Side-chain changes in a minibinder against a bacterial protein-glutamate methylesterase

The binder covers a largely hydrophobic surface of a bacterial protein-glutamate methylesterase, where strands lie between helices and several charged side chains interrupt the nonpolar ones.

The target sequence, which may be one domain of the protein, is: MSKIRVLSVDDSALMRQIMTEIINSHSDMEMVATAPDPLVARDLIKKFNPDVLTLDVEMPRMDGLDFLEKLMRLRPMPVVMSPR

The starting minibinder, 74 residues long, is: MLSEKERLRLKRMLKAIRQVLREYEEYKESLKTQGKLGPDTKSGIIIIREGDNVDIYEYDSATFKFIKEYKKLQ

Modelled complex:
Amino acid sequence: MSKIRVLSVDDSALMRQIMTEIINSHSDMEMVATAPDPLVARDLIKKFNPDVLTLDVEMPRMDGLDFLEKLMRLRPMPVVMSPR
Amino acid sequence: MLSEKERLRLKRMLKAIRQVLREYEEYKESLKTQGKLGPDTKSGIIIIREGDNVDIYEYDSATFKFIKEYKKLQ
């Protein structure tokens, strides 16, 4: 079957690289893009149309929720947020 | 080299990816059954995973607020 297309947002280049390697090591998933911040992520979401977004922002900070609010107005999609 | 904490977080994130997609499909099926799912549907699902706990938020486009839902009904 088709792979789950993942896009990940993380401000750490090392973590983006590691996440890409791990996601791509699973046959049912692929990392279609990674982004260092929400503005880059917005453009990549339009370009790649991923199935799921992973968002690595600190909780309870509202900056991640502000981005998700704006994203959901334009393109509702499944999102995973994982606190550090 | 990944720390043990980072390895655990990544493992939980991978598990969460599959879970959120299942929850999203179930959510869309519920809207479809209620006649609420269409191309202009502006609700989405956000799953926040903290350890073994899962919180599901539904975005309400009418109020521009997230509505926290309990675990899905079963």
């Amino acid at each position: 079957m088709s792979k789950i297309r993942v896009l990940s947002v993380d401000d750490s280049a090392l973590m983006r690289q590691i996440m890409t390697e791990i996601i791509n090591s699973h046959s049912d998933m692929e990392m279609v893009a990674t982004a260092p911040d929400p503005l880059v992520a917005r453009d990549l979401i339009k370009k790649f149309n991923p199935d799921v977004l992973t968002l690595d922002v600190e909780m309870p900070r509202m900056d991640g929720l502000d981005f998700l609010e704006k994203l959901m107005r334009l393109r509702p999609m499944p999102v995973v947020m994982s606190p550090r | 080299m990944l720390s043990e904490k980072e390895r655990l977080r990544l493992k939980r994130m991978l598990k969460a990816i599959r879970q959120v997609l299942r929850e999203y499909e179930e959510y869309k099926e519920s809207l479809k059954t209620q006649g609420k799912l269409g191309p202009d549907t502006k609700s989405g699902i956000i799953i926040i995973r903290e350890g073994d706990n899962v919180d599901i938020y539904e975005y309400d486009s009418a109020t521009f607020k997230f509505i926290k839902e309990y675990k899905k009904l079963q």

The binder's first helix lies across target residues including Met19, Ile22, Thr54 and Val80. Its first strand pairs with the target backbone at Val79 and Met81, and its next two strands reach the target helix bearing Met72 and Arg73. All structures here are predictions, and every outcome is computed from them rather than measured. Each design makes one binder mutation in the baseline, the best design so far.

Design 1, p.Thr41His, is about level with the start by the score. Neither side chain makes a lasting target contact from this loop position, which probably explains the indifference. The baseline keeps threonine.

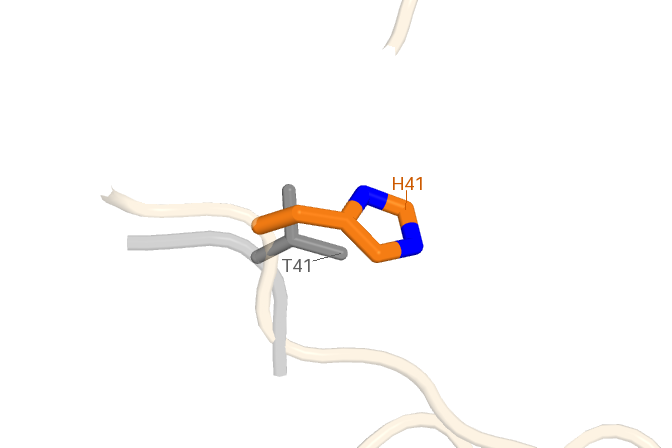
The p.Thr41His site has no target residue near enough to draw; close-ups show the old side chain in gray, the new in orange and target residues in blue. Each close-up shows one of several predicted models, with close polar atoms joined by dashes; only those that persist from model to model count as bonds in the text.

Design 2, p.Arg49Ile, is predicted to bind more tightly and becomes the baseline. Both residues form a backbone hydrogen bond with target Met81, so the direct contacts do not explain the gain. Isoleucine, branched at its beta carbon, favors extended conformations and may steady the binder's first strand.

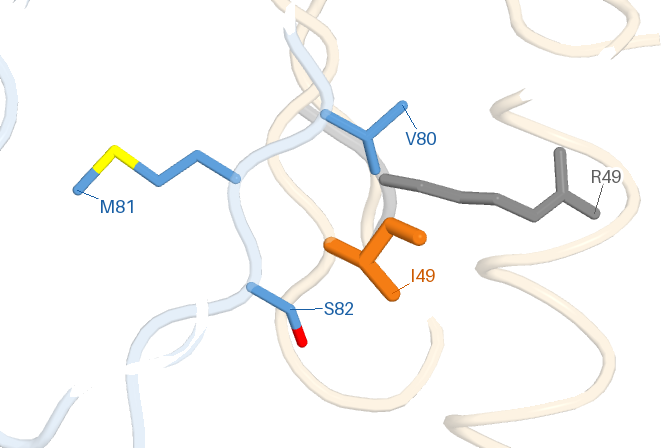
The p.Arg49Ile site with target Val80, Met81 and Ser82.

Design 3, p.Phe64Asp, is predicted to stabilize the complex greatly. Phenylalanine on the binder's third strand merely rests against target Arg73, whereas aspartate keeps that contact and adds a salt bridge. Charge pairing is the likely benefit, and the mutation is carried forward.

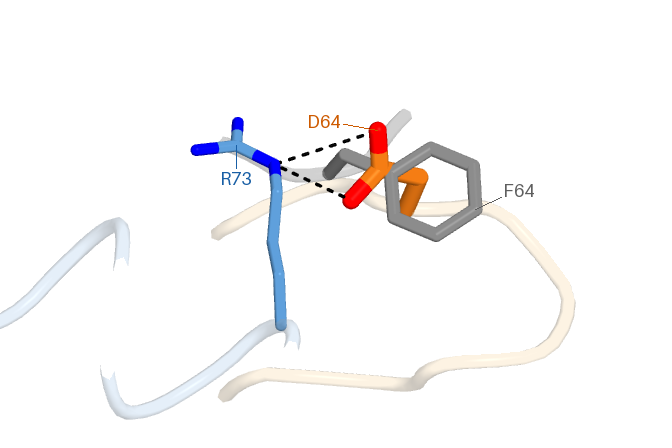
The p.Phe64Asp site with target Arg73.

Design 4, p.Ala16Val, is expected to hurt badly. Alanine in the first helix sits against target Val80. Valine loses this contact, as do binder Met13 and Val20, suggesting that its extra bulk displaces the helix.

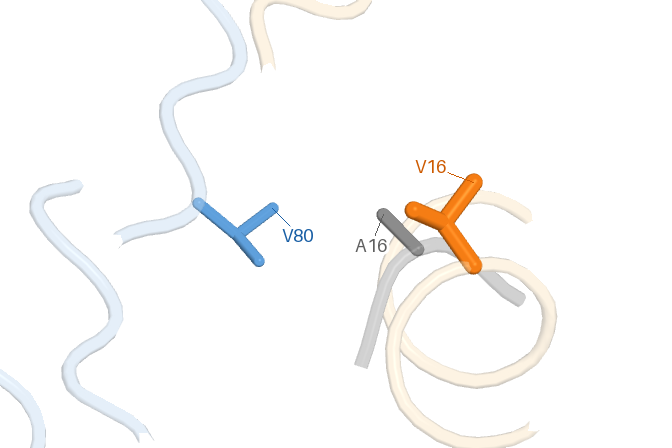
The p.Ala16Val site with target Val80.

Design 5, p.Tyr59Thr, is predicted to bind far more weakly. From the second strand, tyrosine spans target Met72, Arg73 and Pro76. Threonine holds none of them, presumably because it is too short to reach.

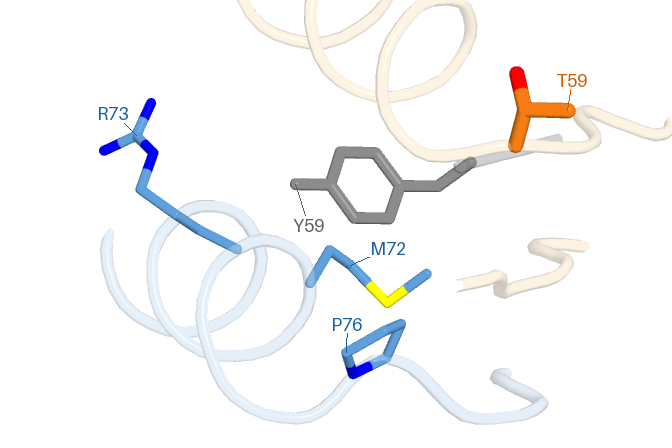
The p.Tyr59Thr site with target Met72, Arg73 and Pro76.

Design 6, p.Ile45Val, is inferior by the score. Backbone hydrogen bonds to target Met77 and Val79 survive, but this first-strand residue no longer lies against target Pro78. Losing that nonpolar contact may account for the cost.

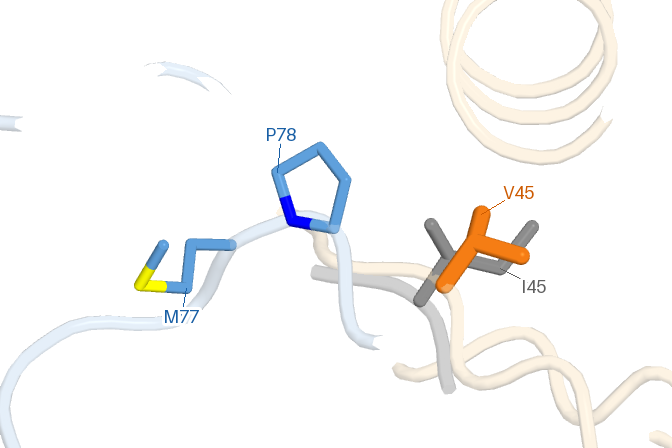
The p.Ile45Val site with target Met77 and Pro78.

Design 7, p.Ile48Val, is predicted to destabilize the complex severely. Valine retains the first strand's contacts with target Met81 and Pro83 and even adds target Arg61, so the local contacts offer little explanation. Binder Ile45 and Ile49 do lose target Pro78 and Val80, respectively, hinting that the strand sits differently.

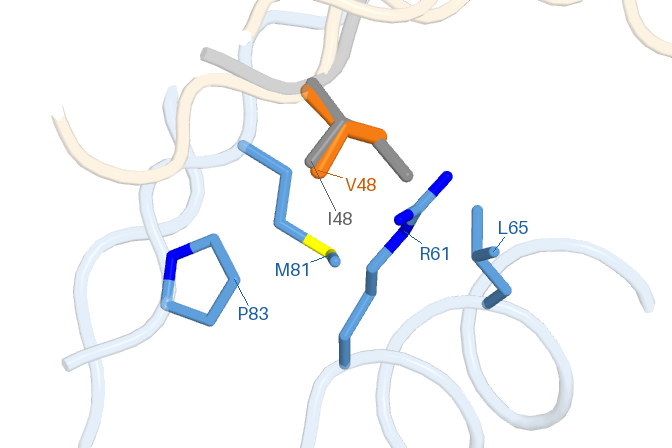
The p.Ile48Val site with target Arg61, Leu65, Met81 and Pro83.

Design 8, p.Arg9Glu, is predicted to bind much more weakly. Arginine in the first helix forms a salt bridge with target Asp56 and a hydrogen bond with target Ser82. Glutamate makes neither, and its negative charge is probably repelled by the aspartate.

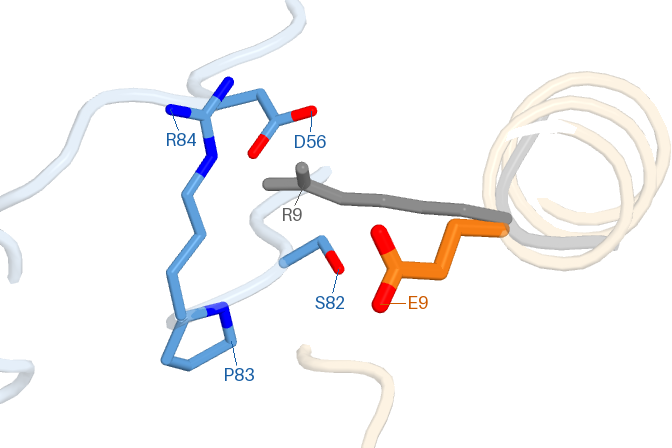
The p.Arg9Glu site with target Asp56, Ser82, Pro83 and Arg84.

Design 9, p.Lys42Ile, is far inferior by the score. The loop lysine leans on target Pro76, which isoleucine only grazes. A long, flexible chain may reach the proline more easily, though this small change in contact hardly explains so large a penalty.

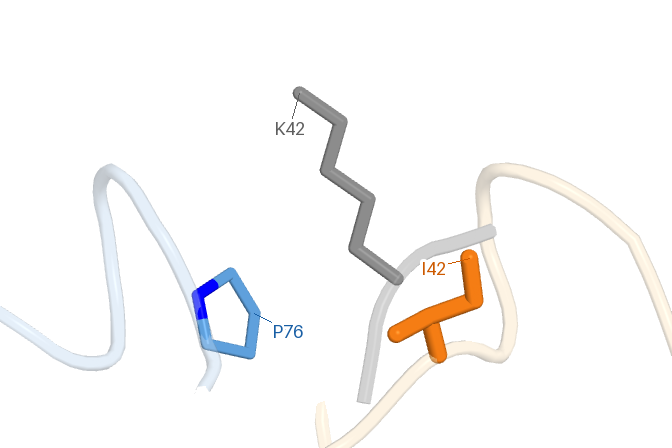
The p.Lys42Ile site with target Pro76.

Design 10, p.Ile17Lys, is expected to hurt severely. Isoleucine in the first helix nestles against target Met29 and Thr54, while the lysine variant cannot be placed reliably on the target. Burying a charge in these mostly nonpolar surroundings is a plausible cause.

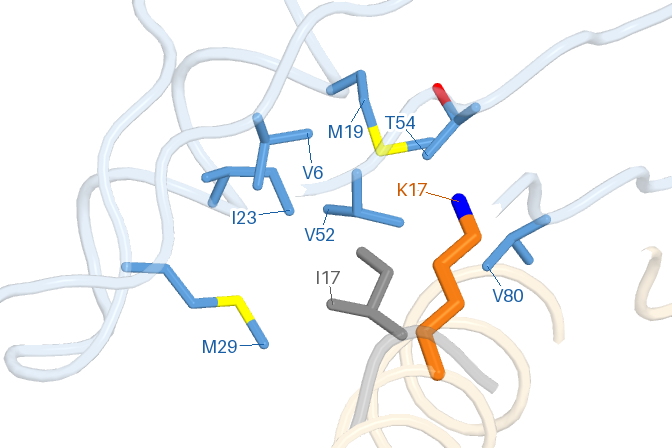
The p.Ile17Lys site with target Val6, Met19, Ile23, Met29, Val52, Thr54 and Val80.

Design 11, p.Ile48Met, is predicted to bind far more weakly. Methionine touches target Met81 and Pro83 just as isoleucine does, leaving the loss unexplained by contacts. Since the smaller valine also fares poorly, the position may need isoleucine's particular combination of size and branching.

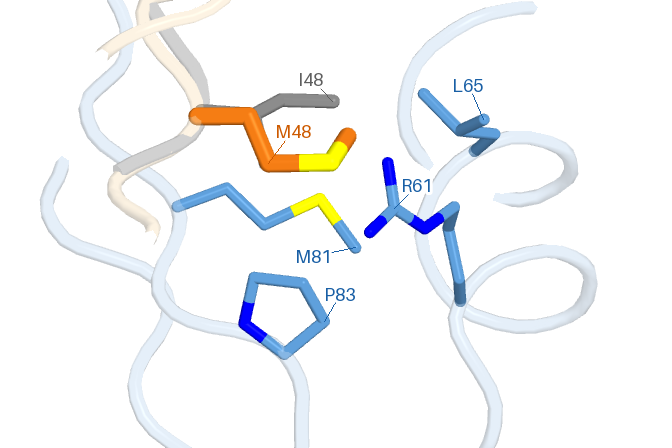
The p.Ile48Met site with target Arg61, Leu65, Met81 and Pro83.

Design 12, p.Ile46Met, is predicted to destabilize the complex strongly. Isoleucine meets target Leu68 and Met72, but methionine keeps only the leucine. Neighboring binder Ile45 also loses its backbone hydrogen bond to target Met77, so the unbranched chain may loosen the strand pairing.

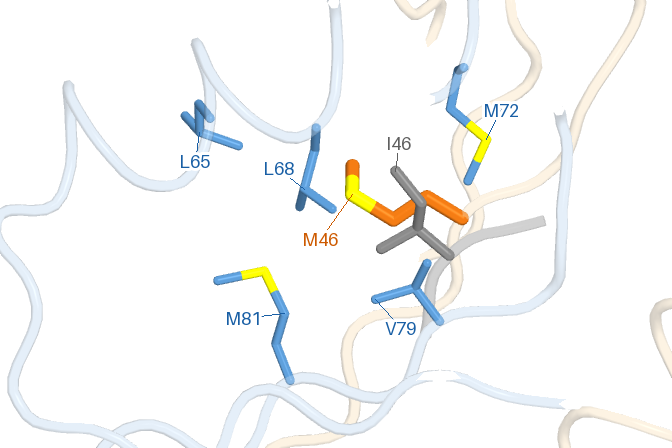
The p.Ile46Met site with target Leu65, Leu68, Met72, Val79 and Met81.

Design 13, p.Ser43Val, is superior by the score and joins p.Arg49Ile/p.Phe64Asp in the baseline. Both residues only brush target Pro76 and Met77, so the benefit may be indirect, perhaps through valine's preference for strands. Elsewhere, binder Arg9 gains a hydrogen bond to the backbone of target Pro83, while binder Ile45 parts from target Pro78.

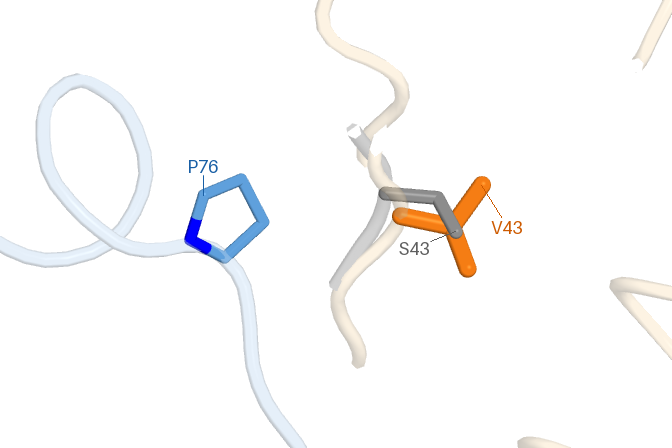
The p.Ser43Val site with target Pro76.

Design 14, p.Ile49Lys, is predicted to bind much more weakly than this new baseline. The backbone hydrogen bond to target Met81 remains, but the contact that isoleucine now makes with target Val80 disappears. Together with the earlier arginine, this suggests that a branched hydrophobic residue suits the site better than a long, positive one.

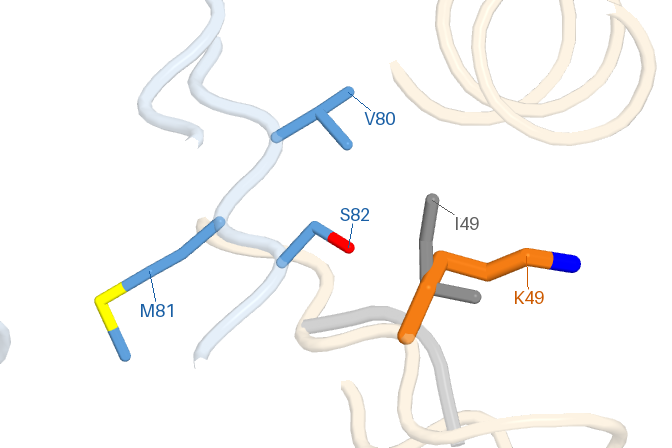
The p.Ile49Lys site with target Val80, Met81 and Ser82.

Design 15, p.Gly44Tyr, is expected to hurt. Tyrosine in the first strand settles against target Met72, Pro76 and Met77, which glycine scarcely reaches. However, binder Arg9 loses its salt bridge to target Asp56 and its hydrogen bond to the backbone of target Ser82. Filling space here may shift the binder away from more valuable interactions.

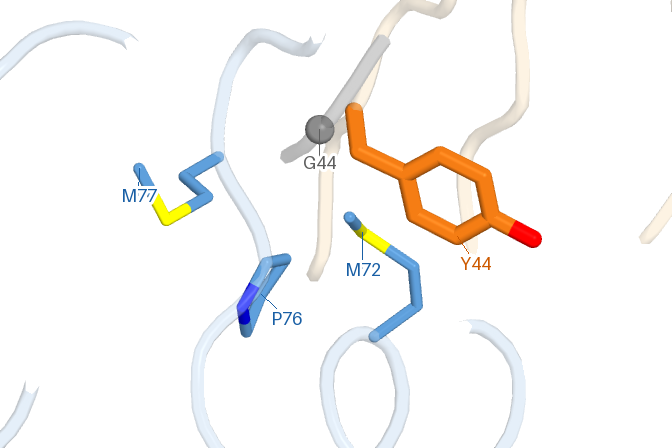
The p.Gly44Tyr site with target Met72, Pro76 and Met77.

Design 16, p.Leu21Phe, is greatly inferior by the score. Leucine contacts target Ile4 and Pro78, and phenylalanine trades the proline for target Asp51 and Val52. Farther along the same helix, binder Arg9 loses target Pro83 and Arg84, so the larger ring may tilt the helix.

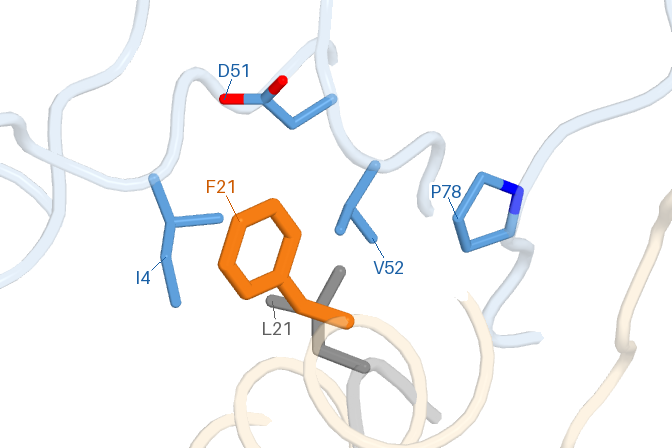
The p.Leu21Phe site with target Ile4, Asp51, Val52 and Pro78.

Design 17, p.Tyr59Leu, is predicted to destabilize the complex greatly. Leucine retains target Met72 but gives up target Arg73 and Pro76. With threonine also much poorer, the site seems to need the reach and breadth of the ring, which hydrophobicity alone does not supply.

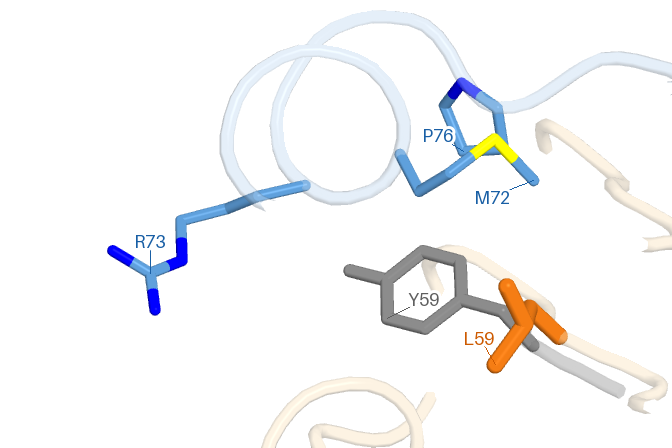
The p.Tyr59Leu site with target Met72, Arg73 and Pro76.

Design 18, p.Ile45Val, leaves predicted binding about unchanged, and the baseline keeps isoleucine. Both residues make backbone hydrogen bonds with target Met77 and Val79. Unlike in design 6, isoleucine has no contact with target Pro78 to lose, which may be why the same mutation is now tolerated.

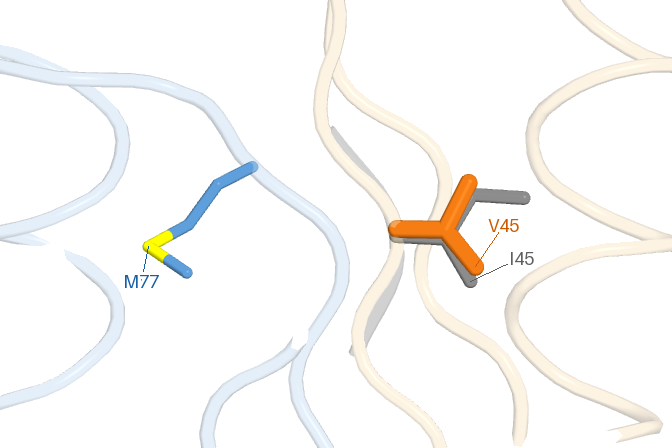
The p.Ile45Val site with target Met77.

The best design overall is design 13, p.Ser43Val/p.Arg49Ile/p.Phe64Asp, which has a confidently modelled interface and is predicted to bind far more tightly than the start.

Its sequence is: MLSEKERLRLKRMLKAIRQVLREYEEYKESLKTQGKLGPDTKVGIIIIIEGDNVDIYEYDSATDKFIKEYKKLQ

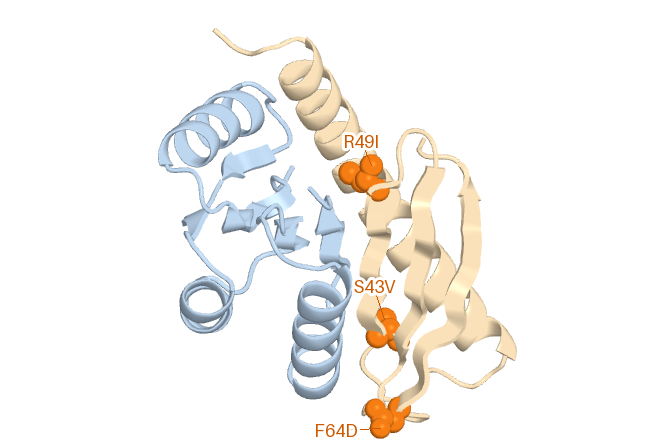
The whole final complex, with the target in pale blue, the binder in pale orange and side chains that differ from the start as orange spheres.

For this target, the predictions favor a binder strand whose residues 45, 47 and 49 pair with the backbone of target Met77, Val79 and Met81. Beta-branched hydrophobic residues suit that strand: valine at 43, isoleucine at 46, 48 and 49, and isoleucine as the safer choice at 45. On the binder helix, they favor a small Ala16 beside aliphatic Ile17 and Leu21. Around this core, binder Tyr59 supplies a broad ring, binder Lys42 reaches target Pro76, and binder Arg9 and Asp64 complement the charges of target Asp56 and Arg73.

The predictions disfavor added bulk at binder positions 16, 21 and 44, positive charge at 17 or 49, and negative charge at 9. They also weigh against methionine at 46 or 48, isoleucine at 42, and smaller side chains at 48 or 59.